# Designing a nanobody against a PqqD family chaperone

The target is a lasso peptide biosynthesis PqqD family chaperone from Gammaproteobacteria.

Target sequence: MSELTLDCKLRRKPDQIFTDMDGDTVMMVPETGNYFGISGTGSRIWELLEAPQSITDIVEQICNEYEVTEQQCQQDTLSFCQSLVDNQLVDIQS

Starting nanobody, numbered sequentially along its chain: QVQLVESGGGLVQAGGSLRLSCAASGNSFDVYLMGWYRQTPGSQRELVATIYVRNNNYAGNTNYVDSVKGRFTISGDNAKNTVYLQMSSLKPEDTAVYYCNLLRFLTLHGEGYNYWGQGTQVTVSS

Nothing here has been measured in a laboratory: all structures and effects on binding are computed predictions.

## CDR3 and the neighbouring loops

Q: With the starting nanobody as the reference, what does R54T+F105M+L106E do?

A: Predicted affinity falls sharply, and the model cannot place the variant reliably. In the reference, CDR2's R54 only grazes target D22, while CDR3's F105 lies against target D24, G37, I38 and S39. The binder's L106 forms backbone hydrogen bonds with target G37 and S39 and nestles among target I38, F80, S83 and L84. A charge in that oily pocket is probably costly, though the changes cannot be separated.

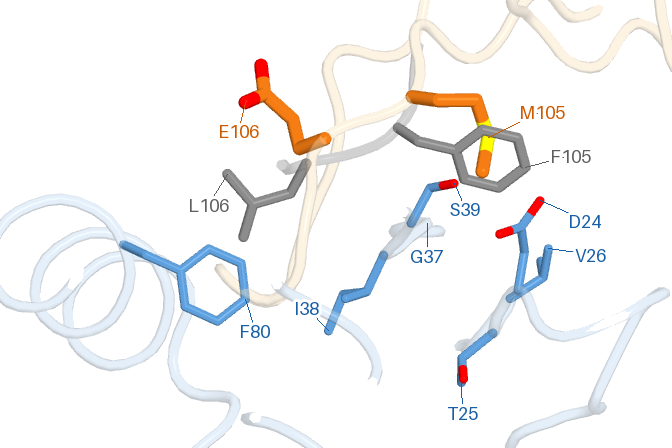
F105M and L106E laid onto the reference pose near target D24, G37, I38, S39 and F80, with old side chains gray, new ones orange and target residues blue. These views use one predicted model apiece and draw its polar contacts as dashes; the text counts only contacts that most of the models share.

Q: What about F105L alone?

A: The predicted effect is negative, and no dependable pose emerges. Leucine is still hydrophobic, so the target surface from D24 to the G37–S39 stretch seems to prefer phenylalanine's broad, flat ring.

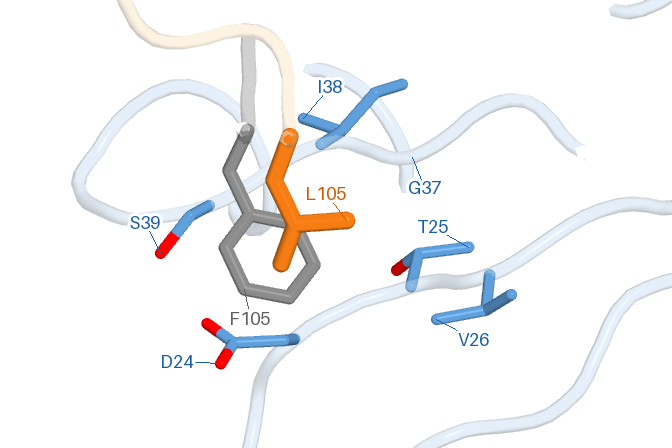
F105L beside target D24, V26, G37, I38 and S39.

Q: How does Y52S+L106F fare?

A: It brings a large predicted loss, with the pose uncertain. In the reference, CDR2's Y52 rests on target M21 and D22 and hydrogen-bonds to target D24 and the M21 backbone. Serine probably cannot reach that far, and a rigid ring at binder position 106 may fit less well than leucine. Either could be responsible.

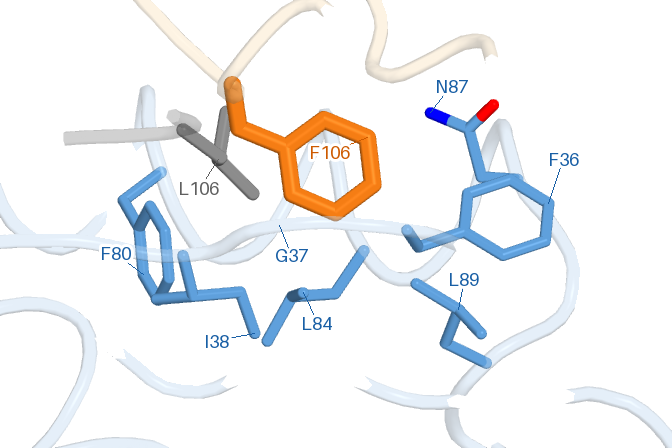
L106F among target F36, I38, F80, L84 and N87.

Q: What comes of L33H+L106I+T107I?

A: The variant is far less likely to bind, by the model, which finds no settled placement. CDR1's L33 only brushes target M21 and V26 in the reference, and the binder's T107 leans on target S39. Isoleucine branches next to the backbone, so at binder position 106 it might disturb the backbone pairing, but this step does not isolate it.

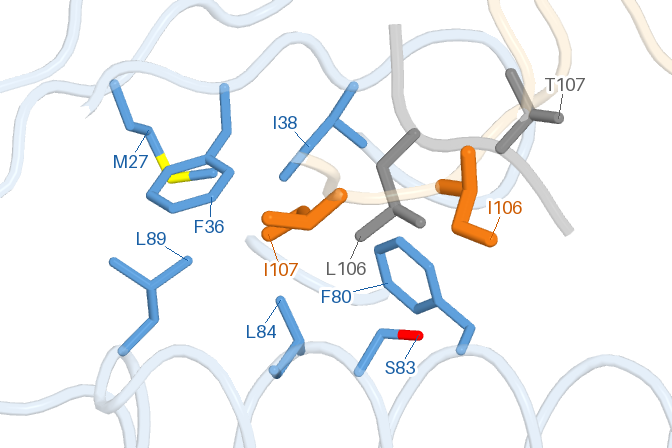
L106I and T107I near target F36, I38, F80, S83 and L84.

Q: What happens with L103F, in CDR3?

A: It is predicted to diminish binding greatly, leaving no trustworthy pose. The binder's L103 sits against the target's strand residues V26, F36 and G37, where there may be too little room for a ring.

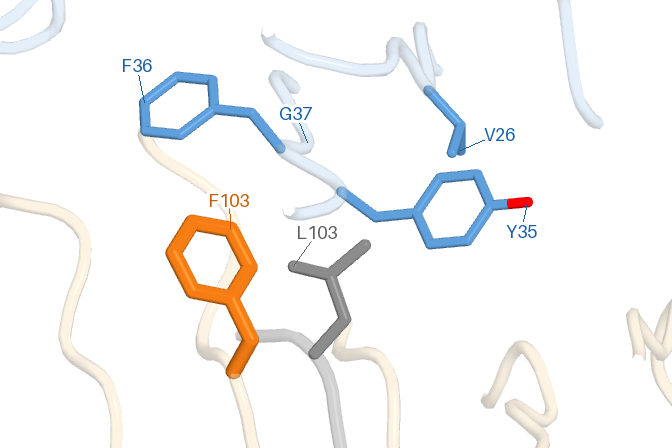
L103F facing target V26, Y35, F36 and G37.

Q: And with Y52L+R104L+L106P?

A: The predicted effect is strongly negative, and the placement is unresolved. The binder's R104 has no stable contact to lose. Leucine at binder position 52 lacks tyrosine's hydroxyl, however, and proline at 106 has no backbone NH to offer the target's strand, so both are plausible causes.

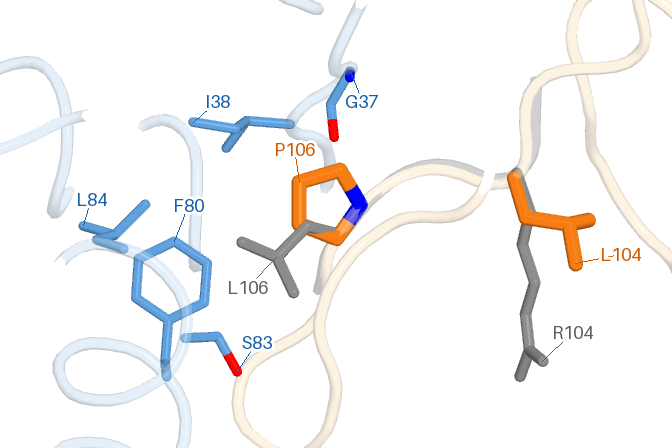
L106P and R104L laid onto the reference pose near target G37, I38, F80, S83 and L84.

Q: How does T50I+L106T+T107S compare?

A: Predicted affinity falls, again without a reliable pose. CDR2's T50 is only just in reach of target M21 in the reference. A small, polar threonine at binder position 106 may underfill the pocket by target F80 and L84, though the other changes could contribute. The starting design remains the reference.

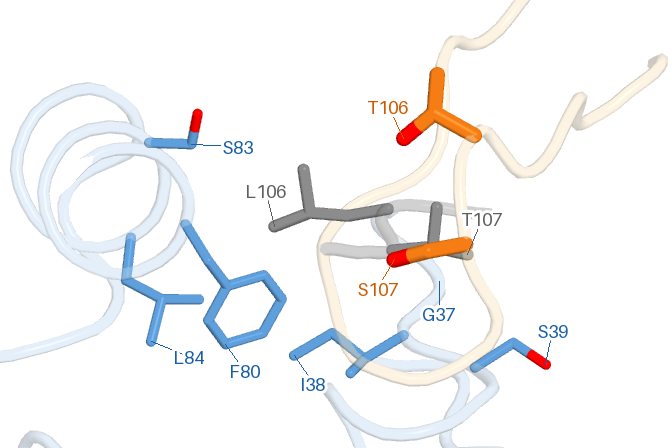
L106T and T107S laid onto the reference pose near target I38, S39, F80, S83 and L84.

## CDR2 and the target's strands

Q: What is the effect of T50H?

A: The result is a predicted gain, and this variant becomes the reference. Where threonine hardly met target M21, histidine lies against target Y35, plausibly because its ring suits an aromatic neighbour. The binder's R54 also gains a salt bridge with target D24, and its L106 reaches target F36. In exchange, binder Q44 and N114 lose hydrogen bonds to the backbone of target P30 and Y35 respectively, and binder N63 leaves target M21.

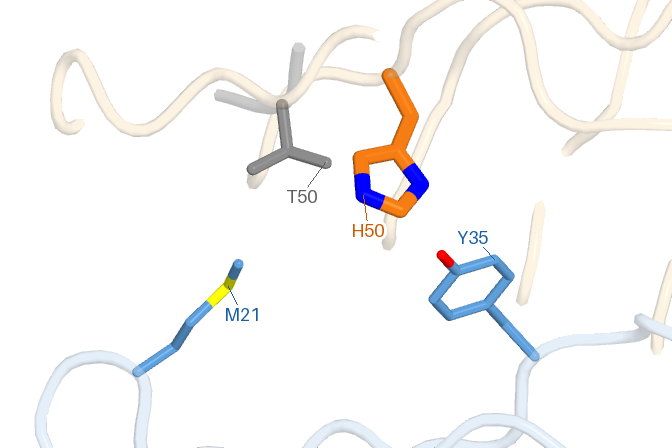
T50H beside target M21 and Y35.

Q: What does Y52M do to this reference?

A: It is predicted to diminish binding. Methionine still touches target M21, but gives up tyrosine's contact with target D22 and D24 and its hydrogen bonds to D24 and the M21 backbone. Binder R54 and N114 pick up hydrogen bonds to the target's backbone, evidently without making up the difference. This site appears to want both a ring and a hydroxyl.

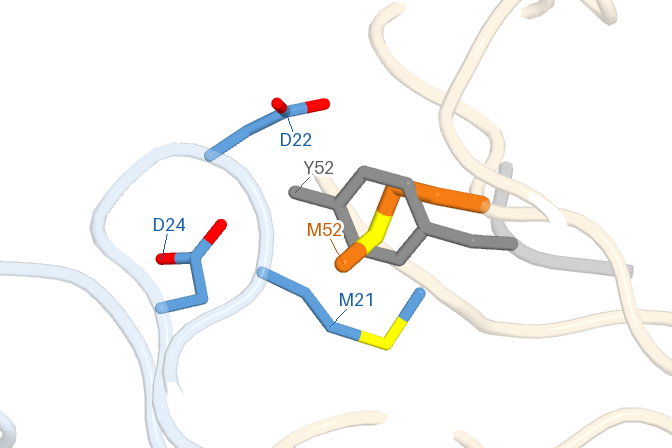
Y52M next to target M21, D22 and D24.

Q: How about V31S+Y52E?

A: Predicted affinity falls steeply, and the model settles on no pose. CDR1's V31 only skims target D24 and S39 in the reference. Glutamate at binder position 52 is the likelier cause, since it removes the ring and brings a negative charge toward target D22 and D24.

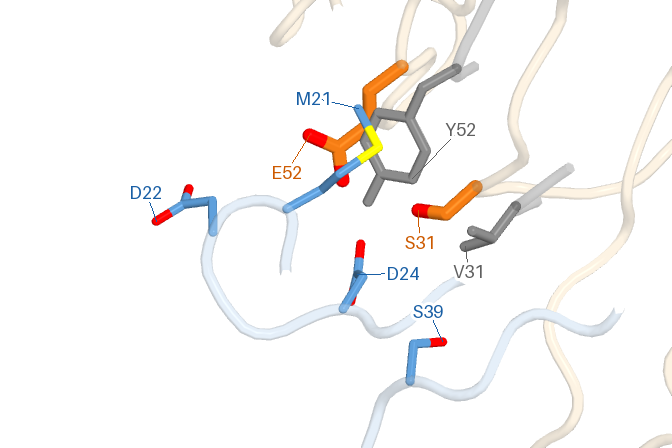
Y52E and V31S near target M21, D22, D24 and S39.

## CDR3 between strand and helices

Q: What follows from F105Y+L106I?

A: A large predicted loss follows, with no clear placement. In this reference, binder F105 also covers target V26, and binder L106 contacts target F36, F80 and S83 while keeping its backbone pairing. An added hydroxyl may not fit at the first site, or isoleucine's shape may not suit the second.

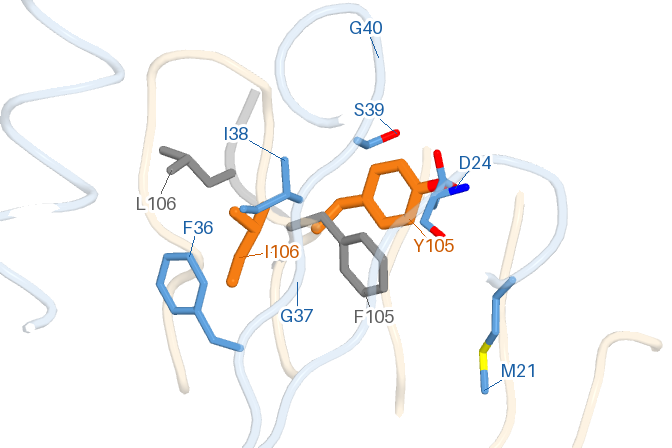
F105Y and L106I laid onto the reference pose near target D24, F36, G37, I38 and S39.

Q: Where does F105M+H109P lead?

A: By the model, this variant is much less likely to bind, and its pose is doubtful. It gives up the ring at binder position 105 along with the histidine that hydrogen-bonds to target D76. Proline cannot donate such a bond and may also reshape CDR3.

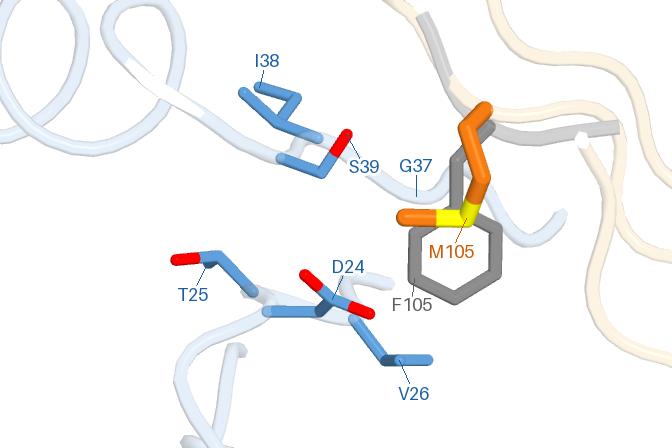
F105M beside target D24, V26, G37, I38 and S39.

Q: What is the result of L108N+E111I?

A: The predicted effect is heavily negative, with no convincing pose. The binder's L108 fits among the target's helix residues T41, I45, D76 and F80, whereas its E111 only brushes target S83. Putting polar asparagine in that largely hydrophobic niche is the more likely problem.

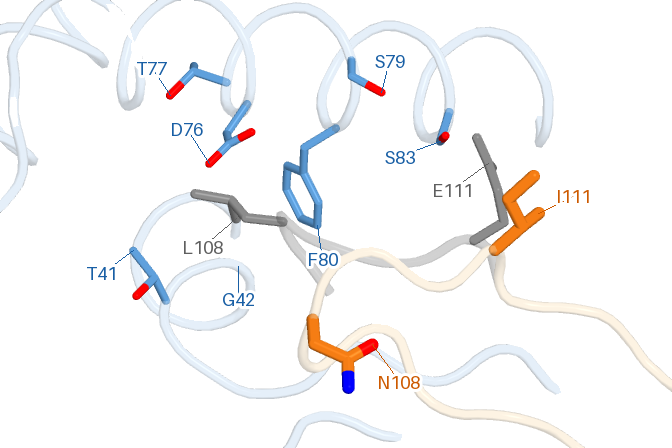
L108N and E111I laid onto the reference pose near target T41, D76, F80 and S83.

Q: What does L103V+T107S do?

A: It is predicted to boost binding greatly, and both changes enter the reference. Valine keeps leucine's contacts with target Y35 and F36, while serine only grazes target S39, where threonine rested, and F80. Elsewhere, binder L33 meets target Y35, binder Y37 hydrogen-bonds to the target G33 backbone, and binder L106 reaches target L84. Smaller side chains may let the nanobody seat better, but neither change can take the credit alone.

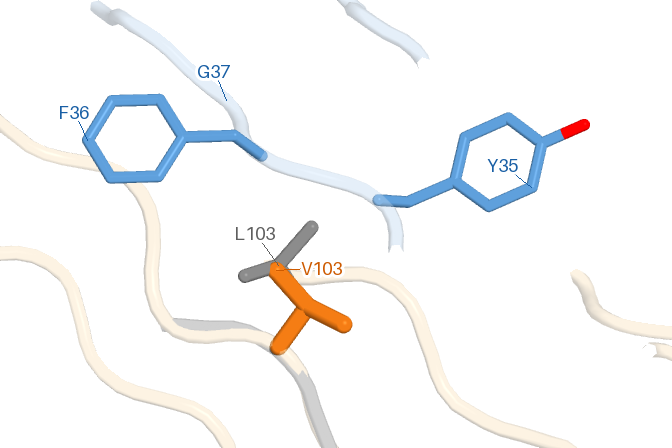
L103V facing target Y35, F36 and G37.

Q: How does L108Q fare against this reference?

A: Predicted affinity falls a long way. Glutamine hydrogen-bonds to target T41 and still touches T41 and D76, but loses the target's I45 and F80. Binder Y37 and N114 also lose their hydrogen bonds to the target's backbone, and binder V103 leaves target Y35. A new polar bond seems a poor substitute for hydrophobic filling here.

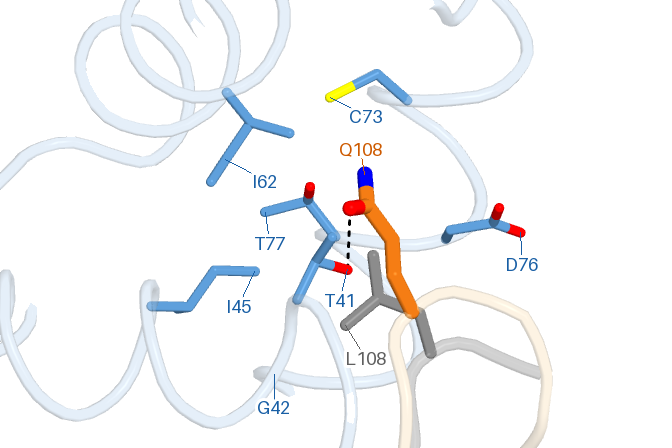
L108Q among target T41, G42, I45 and D76.

Q: And L106W?

A: The outcome is a predicted loss. Tryptophan keeps the backbone pairing with target G37 and S39 and the contact with target L84. It trades the target's F36, F80 and S83 for I38, N87 and L89, which suggests that the large ring cannot sit where leucine does.

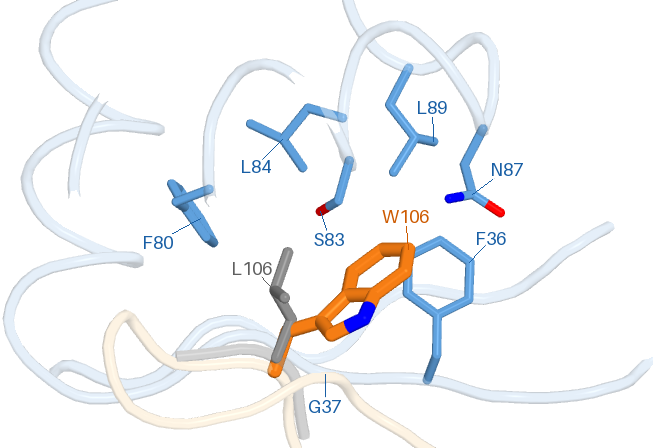
L106W among target F36, F80, S83, L84, N87 and L89.

## The flanks of CDR3, and CDR2

Q: What comes of R104K+G112P+Y113G?

A: The predicted effect is positive, and all three changes join the reference. Binder positions 104 and 113 make no lasting target contact before or after, but proline at 112 rests on target F36, where glycine had no steady contact. Binder L108 and H109 now reach target Y66, H109 with a hydrogen bond. Meanwhile binder V103 loses target Y35 and F36, and binder N114 loses its bond to the Y35 backbone. Proline may steady the loop, though its share is not isolated.

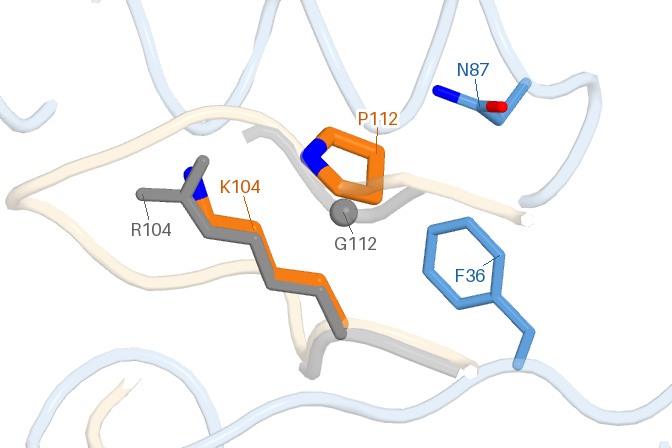
G112P and R104K with target F36 and N87.

Q: What about F105M+S107T+N114D?

A: Together they are predicted to diminish binding severely. Methionine keeps the target's G37, I38 and S39 but misses D24 and V26, again suggesting that the ring matters. Threonine leans on target S39, and aspartate, like asparagine, hardly reaches target N34. Binder H109 gains a hydrogen bond to target D76, while binder V31, Q44 and Y52 slip off target S39, T32 and D22 respectively.

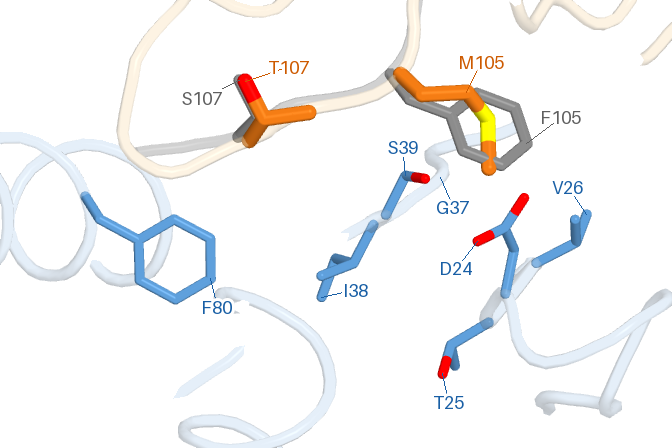
F105M and S107T near target D24, V26, G37, S39 and F80.

Q: What does H50T+Y52L do?

A: It gives a large predicted loss. Threonine makes only a glancing contact with target Y35, and leucine retains target M21 without tyrosine's hydrogen bonds or its contact with target D22 and D24. Binder R54 gains a bond to the target M21 backbone and binder V103 regains target Y35, but binder Q44 lets go of target E31 and T32. Both changes probably contribute, since histidine and tyrosine each did better in single-change comparisons.

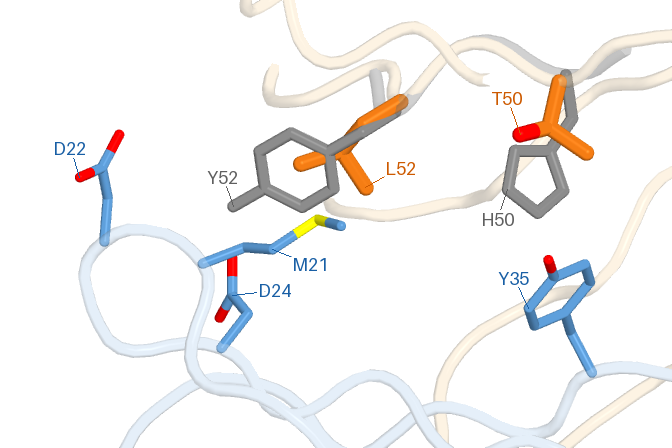
Y52L and H50T near target M21, D22, D24 and Y35.

## What this target wants

The best design overall carries T50H+L103V+R104K+T107S+G112P+Y113G. The model places it confidently and rates it far more likely to bind than the starting nanobody.

Its sequence: QVQLVESGGGLVQAGGSLRLSCAASGNSFDVYLMGWYRQTPGSQRELVAHIYVRNNNYAGNTNYVDSVKGRFTISGDNAKNTVYLQMSSLKPEDTAVYYCNLVKFLSLHGEPGNYWGQGTQVTVSS

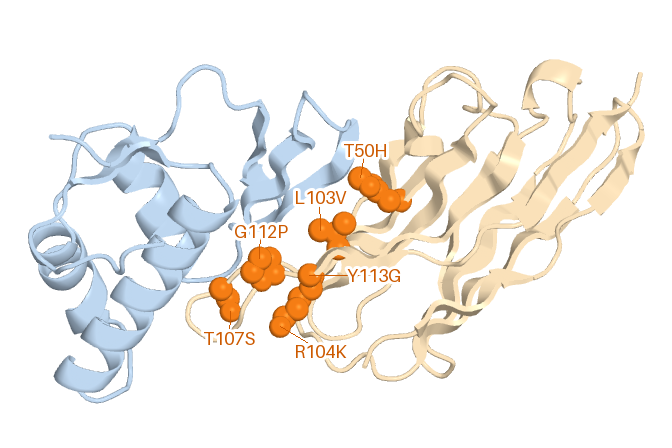
The whole final complex, with the target pale blue, the binder pale orange and side chains that differ from the start as orange spheres.

The predictions favor a CDR3 that pairs its backbone with target G37 and S39 and presents well-fitted hydrophobic side chains. That means phenylalanine at binder position 105 over target D24, V26 and G37–S39, leucine at 106 against target F36, F80, S83 and L84, and leucine at 108 among target T41, I45, Y66, D76 and F80.

In CDR2 they favor histidine at 50 against target Y35, and tyrosine at 52 to cover target M21 and hydrogen-bond to D24, with the binder's R54 adding a salt bridge to that aspartate. Smaller residues at binder positions 103 and 107 are favored as a pair, and proline at 112 together with K104 and G113.

They argue against bulky rings at binder positions 103 and 106, polar amides at 108, and giving up the ring at 52 or 105. Every variant that replaces the binder's Y52, F105, L106 or L108 is predicted to bind less well, even when the new side chain makes fresh contacts.